User: A helical phenylalanine sits amid the binding site of my target, a winged helix-turn-helix domain-containing protein from Streptomyces.

The target is: MSSYPLVGDGIDPVVLSRTLSLPHPQMRVVAFYLTARKDPEFDYGVVMTGQEIAEAIDMNRTTFSKQLPVLTKAGWLRVAQRHGNVTYYGLGPVAEPERSNVVPLRRTA

The starting nanobody is: QLQLVESGGGLVQAGGSMRLSCAASRNIRKSAVGWHRQAPGKQRELVAKILLGSTDYADSVKGRFTISRDNTKNTVYLQMNSLKVEDTAVYYCAALSFTSLALYWGQGTQVTVSS

Structure prediction before any mutation:
Amino acid sequence: MSSYPLVGDGIDPVVLSRTLSLPHPQMRVVAFYLTARKDPEFDYGVVMTGQEIAEAIDMNRTTFSKQLPVLTKAGWLRVAQRHGNVTYYGLGPVAEPERSNVVPLRRTA
Amino acid sequence: QLQLVESGGGLVQAGGSMRLSCAASRNIRKSAVGWHRQAPGKQRELVAKILLGSTDYADSVKGRFTISRDNTKNTVYLQMNSLKVEDTAVYYCAALSFTSLALYWGQGTQVTVSS
Repeated sequence: MSSYPLVGDGIDPVVLSRTLSLPHPQMRVVAFYLTARKDPEFDYGVVMTGQEIAEAIDMNRTTFSKQLPVLTKAGWLRVAQRHGNVTYYGLGPVAEPERSNVVPLRRTA
Repeated sequence: QLQLVESGGGLVQAGGSMRLSCAASRNIRKSAVGWHRQAPGKQRELVAKILLGSTDYADSVKGRFTISRDNTKNTVYLQMNSLKVEDTAVYYCAALSFTSLALYWGQGTQVTVSS
């Protein structure tokens, strides 16, 4: 088994250190948004439904939806585009250091 | 623990094709799976990734490489066409589990493209 320290179980502080202080549901949501394709036609938002995302990370749909406004207020996500009642989210300034103020991640161990 | 085993690498002439396989020891339907490569003296780079039905590619391989998944076989493929000498590298499969937030890597498979 090869170990590559970019992401994962906390071995690589560079990639996931930004999320280590978050509650587990929020870490999982942010990890998804860090990984998912960003669509330039949607202001680099992730063009997937909330149901698709919740299924991908094995999270209850309602629990998933509750994370979005909290993560947006905290700067991890941002509203990329709205189409009617659908909101597409992208990465916020906390997740993209060169775009704005970087919030230092805390290591719990 | 998830184990990933790459296969399908070898020697191929420029302009040729090759298909890499990444066999997983258990279901990876809800995992993000990527192919990475590392050429000698260079940093490892993401080449292609698949998450559900969404695929994404590095600019250097767009139009030439195709990532796909067969969930019944727990296997992800990288079809590489129109190969160039610059594609020579060790190719690694990686899977990220969003349930456990764990990243798993295979051992790598060498691809050598000769002119």

How do they meet?

Expert: All structures and binding outcomes here are computed, not measured. Numbering runs sequentially along each chain, without an antibody scheme. That phenylalanine, target F32, meets the binder's L51 in CDR2 and F98 in CDR3, while K30 in CDR1 forms a salt bridge with target D58. Each mutant is compared with the baseline, the best design so far.

User: What is the net effect of L to W at position 51?

Expert: A net loss in predicted binding. L51 rests against target F32 and A36, and the mutant has no reliable pose. Tryptophan may be too bulky there.

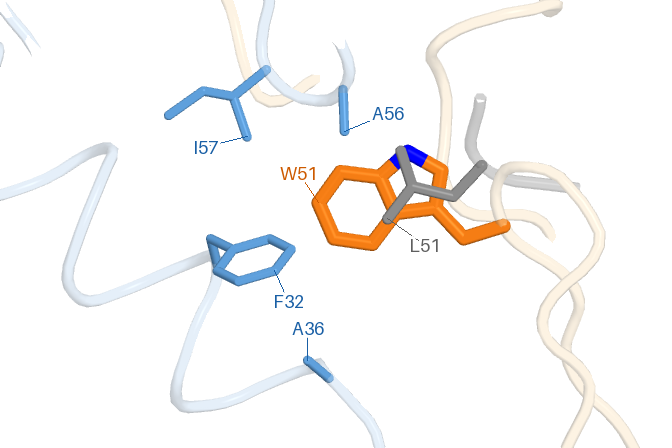
L to W at position 51, with the old side chain gray, the new orange, and target F32, A36, A56 and I57 blue. Each close-up shows one of several predicted models, with close polar atoms joined by dashes; a bond that most other predictions lack is treated as absent in the text.

User: How would K to D at position 49 and T to R at position 55 change engagement?

Expert: They greatly weaken predicted engagement. In CDR2, K49 hydrogen-bonds to the backbone of target T35, and T55 grazes target R37. The mutant's placement is uncertain, but aspartate cannot donate that bond, and arginine might repel R37.

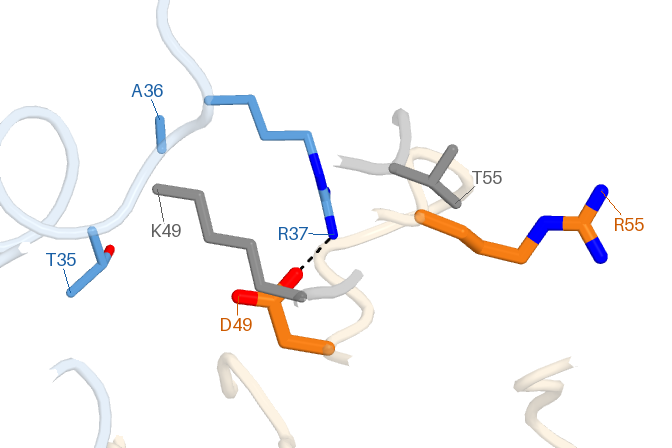
K to D at position 49 and T to R at position 55, near target T35, A36 and R37.

User: Do L to F at position 51 and F to R at position 98 help or harm?

Expert: They harm predicted binding badly, leaving no dependable pose. Both original residues touch target F32, and F98 also lies against target A31, T35 and I57. Either substitution could disrupt this largely nonpolar cluster.

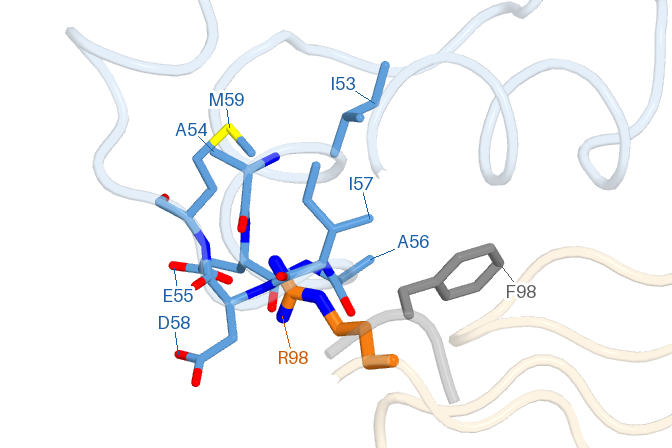
F to R at position 98, overlaid on the baseline pose near target A56, I57 and D58.

User: Will L to V at position 52 and F to S at position 98 let the binder engage more strongly?

Expert: No, far less strongly, by prediction. L52 in CDR2 covers target M48 and A56. Shrinking both it and F98 probably strips away hydrophobic contact, though no trustworthy pose shows this.

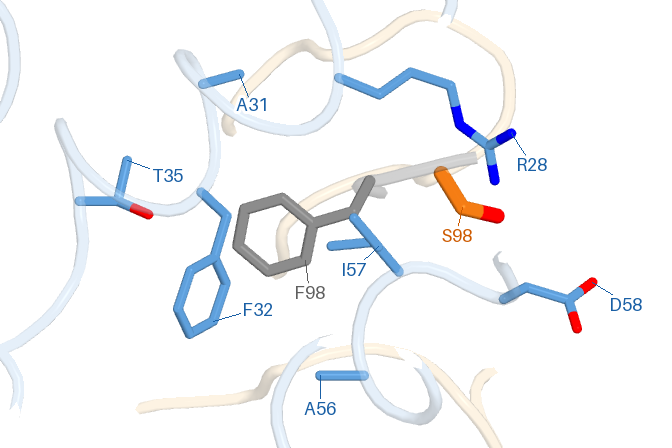
F to S at position 98, near target A31, F32 and I57.

User: What is the net effect of F to R at position 98 alone?

Expert: A large predicted loss, with no settled pose. This substitution is enough by itself, plausibly because it puts a charge where a ring lies against nonpolar side chains.

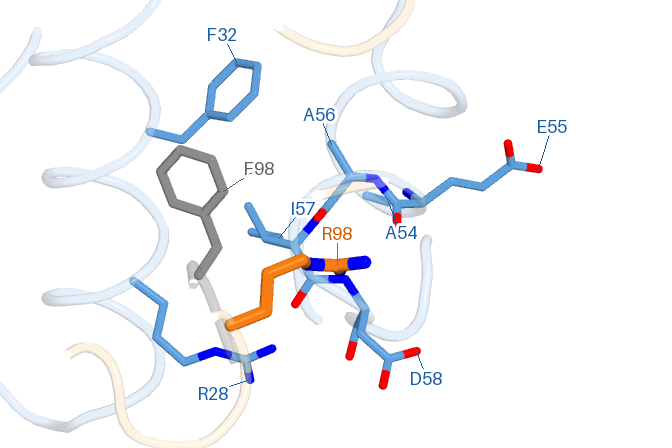
F to R at position 98, overlaid on the baseline pose near target R28, F32 and I57.

User: How would L to I at position 51 change engagement?

Expert: It strengthens predicted engagement and enters the baseline. I51 keeps target F32 and A36 and adds T35, so branching nearer the backbone seems to suit this surface. Elsewhere, binder K30 and T99 settle against target D58, while F98 loses target T35.

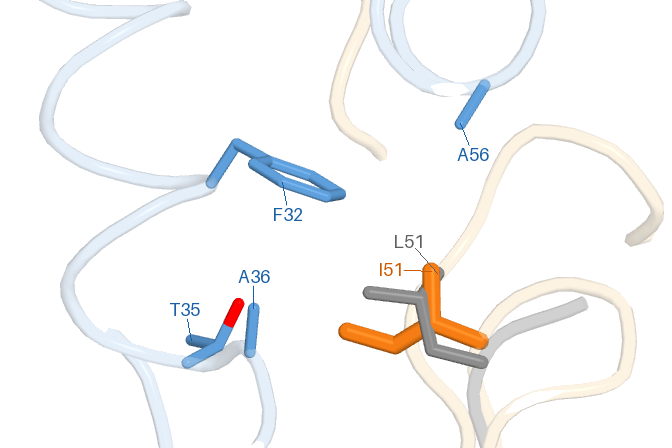
L to I at position 51, near target F32, T35 and A36.

User: Do A to Y at position 32 and L to V at position 101 help or harm?

Expert: They help predicted binding, and both carry forward. In CDR1, A32 only brushes target T35, whereas tyrosine lies against target I11 and T35, perhaps filling a gap. In CDR3, V101 retains target M27 and R28 and adds A31. Hydrogen bonds also appear from binder K30 to target E55's backbone and from binder T99's backbone to target H24, while their packing against D58 goes. Neither substitution can be credited alone.

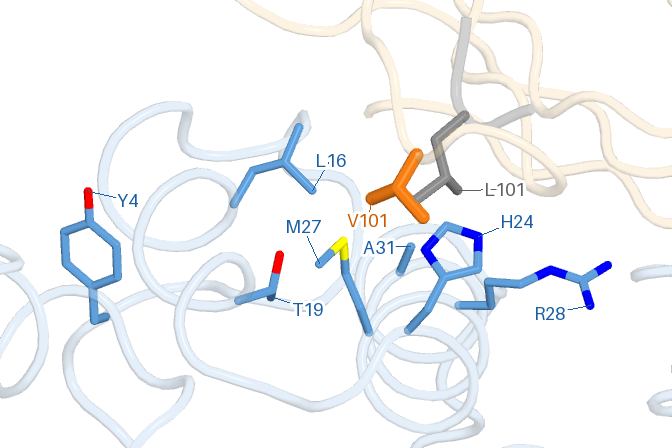
L to V at position 101, near target M27, R28 and A31.

User: Will K to Y at position 30 and L to N at position 96 make it engage more strongly?

Expert: No, predicted binding is much weaker, and the pose is unresolved. K30's bond to target E55 is at risk, and L96 in CDR3 touches target I11 and L16, likely poor partners for polar asparagine.

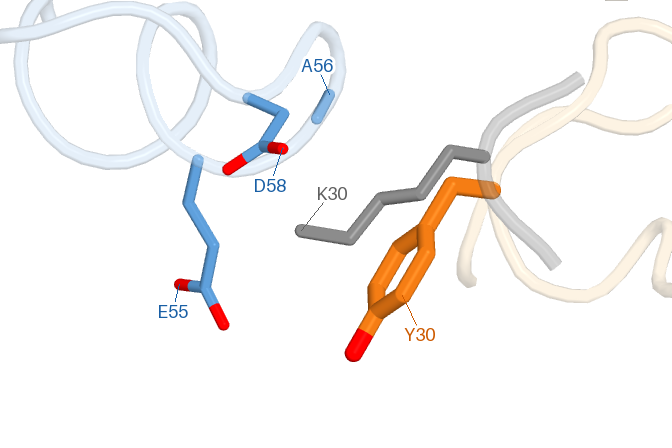
K to Y at position 30, overlaid on the baseline pose near target E55, A56 and D58.

User: What is the net effect of F to I at position 98 and L to T at position 103?

Expert: A large loss in computed binding, without a credible pose. Isoleucine may not match the ring's reach across target A31, F32 and I57, and threonine offers target L16 less nonpolar surface than CDR3's L103 does.

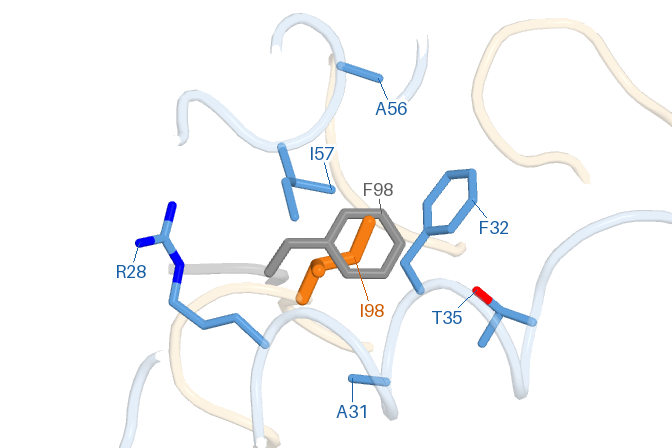
F to I at position 98, near target A31, F32 and I57.

User: How would Y to V at position 32 and I to L at position 51 change engagement?

Expert: They weaken modelled engagement. V32 keeps target T35 but loses I11, and L51 keeps target F32 and A36 but loses T35. Binder K49 gains a hydrogen bond to target D9's backbone, and L103 reaches target I11 and P13, apparently without compensating.

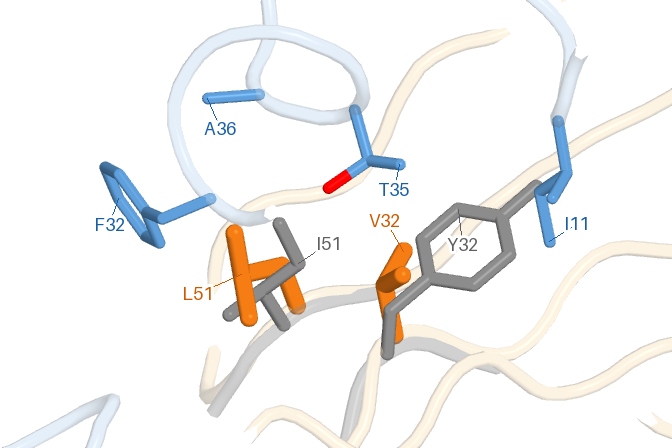
I to L at position 51 and Y to V at position 32, near target I11, F32, T35 and A36.

User: Do T to Q at position 55 and V to N at position 101 help or harm?

Expert: They harm predicted binding severely, and the mutant cannot be placed reliably. T55 hardly meets target R37, whereas V101 nestles against target M27, R28 and A31. That makes polar asparagine the likelier cause, though it is not isolated.

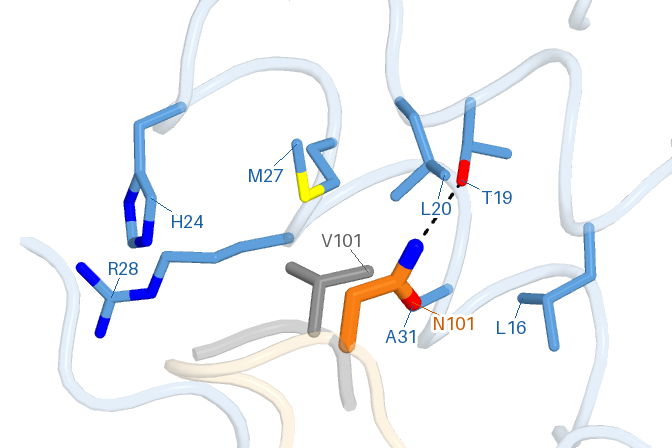
V to N at position 101, near target M27, R28 and A31.

User: Will F to W at position 98 let it engage more strongly?

Expert: No, far less strongly in the prediction. W98 keeps the backbone hydrogen bond to target R28 and the contacts with A31, F32 and I57. It even adds packing against R28 and a hydrogen bond to target A56's backbone. However, binder I51 loses target T35 and A36. The larger ring may dislodge its neighbour, but the contacts do not fully explain so large a drop.

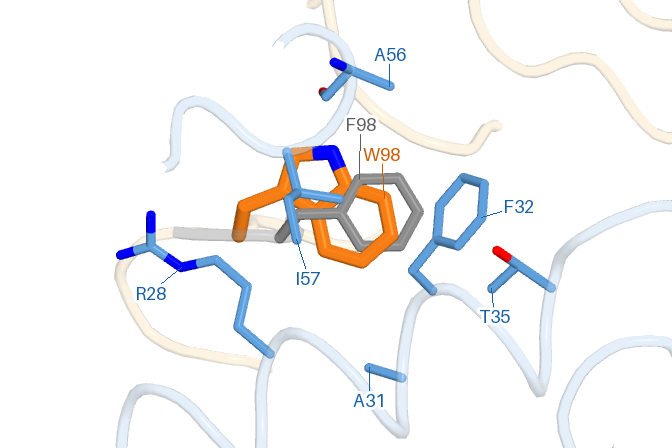
F to W at position 98, near target R28, F32, A56 and I57.

User: What is the net effect of Y to V at position 32 and L to F at position 96?

Expert: A large predicted loss, with no convincing pose. Y32 and L96 both touch target I11. Valine may fall short of it, while phenylalanine may crowd the space beside target L16.

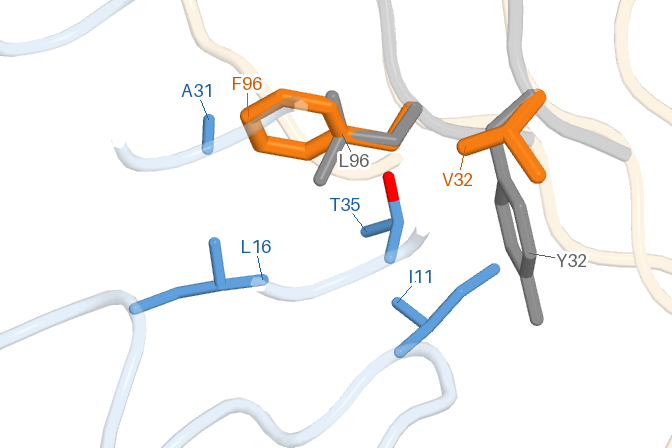
L to F at position 96 and Y to V at position 32, near target I11, L16 and T35.

User: How would K to R at position 30 and S to G at position 100 change engagement?

Expert: They sharply weaken predicted engagement and leave the pose in doubt. K30 bonds to target E55's backbone, and S100 in CDR3 skims target H24. Arginine keeps the charge, so these contacts explain little; glycine might loosen the loop.

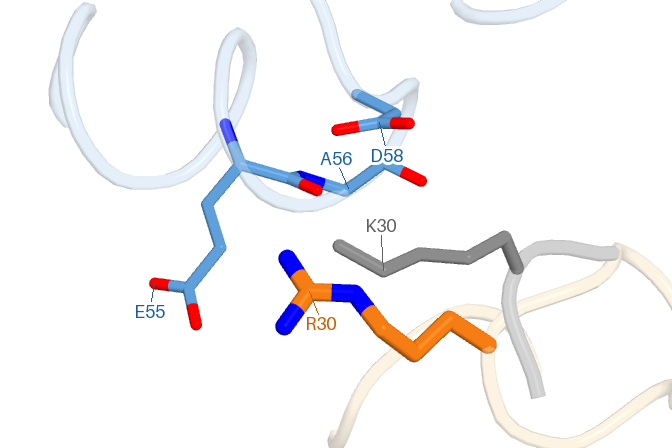
K to R at position 30, overlaid on the baseline pose near target E55, A56 and D58.

User: Do S to Y at position 54 and S to T at position 100 help or harm?

Expert: They help predicted binding, and both join the baseline. S54 in CDR2 scarcely reaches target R37, whereas tyrosine lies against target M48 and hydrogen-bonds to E52. T100, like serine, only skims target H24. The tyrosine's ring and hydroxyl look useful, but its share is uncertain, since the pose also shifts and binder K30 loses its bond to target E55.

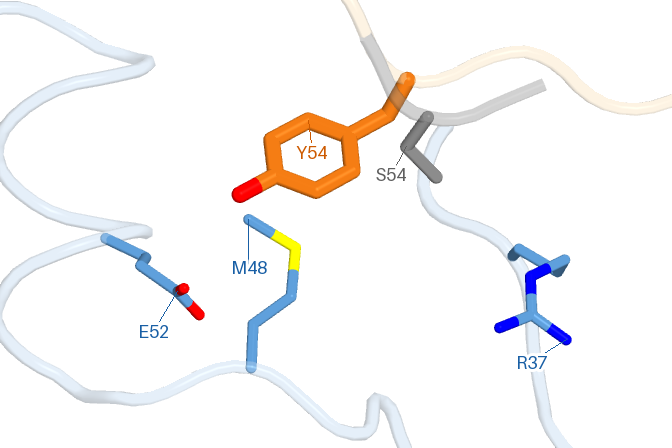
S to Y at position 54, near target R37, M48 and E52.

User: Will L to R at position 52 and L to V at position 103 make it engage more strongly?

Expert: Yes, more strongly by prediction, and both are kept. R52 preserves leucine's contact with target A56 and adds a salt bridge to E55, suggesting that a positive charge suits this acidic edge. V103 keeps target I11 but gives up L16. Binder W105 now touches target I11, and K30 meets target D58 again. The two substitutions' effects cannot be separated.

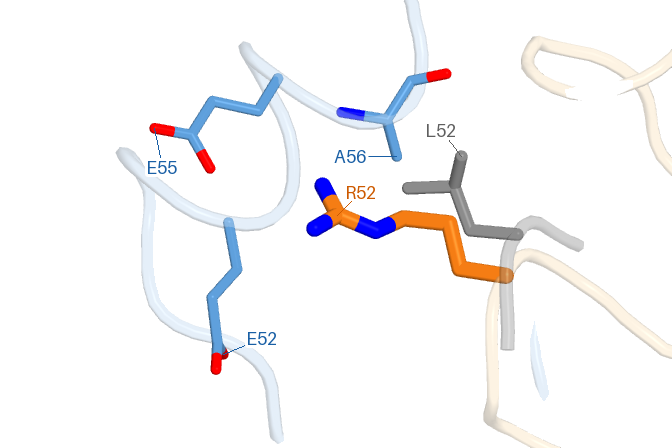
L to R at position 52, near target E52, E55 and A56.

User: Which design is best overall?

Expert: This latest mutant, which is predicted to bind far better than the start. It carries Y32, I51, R52, Y54, T100, V101 and V103.

Its sequence is: QLQLVESGGGLVQAGGSMRLSCAASRNIRKSYVGWHRQAPGKQRELVAKIIRGYTDYADSVKGRFTISRDNTKNTVYLQMNSLKVEDTAVYYCAALSFTTVAVYWGQGTQVTVSS

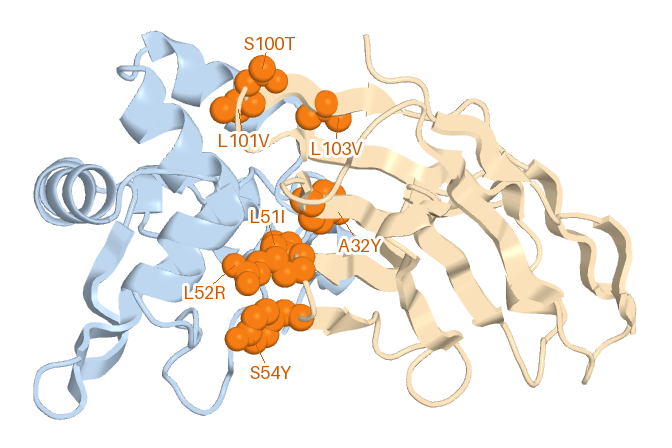
The whole final complex, with the target pale blue, the binder pale orange, and side chains that differ from the start as orange spheres.

User: What does this target want from a binder?

Expert: The predictions favor a closely fitted nonpolar core: binder F98 against target A31, F32 and I57, branched I51 against target F32, T35 and A36, and compact V101 against target M27, R28 and A31. Alongside, binder Y32, L96, V103 and W105 gather around target I11.

At the rim, they favor side chains that combine packing with a polar bond, such as R52 with target E55 and Y54 with target E52. Binder K49 bonds to the backbone of target T35 and A36, and framework H36 to target D9.

They argue against arginine at position 98 and tryptophan at 51 or 98. With less certainty, because the substitutions come in pairs, they also disfavor shrinking binder Y32 or F98, making positions 96 or 101 polar, enlarging L96, and replacing K30 or K49.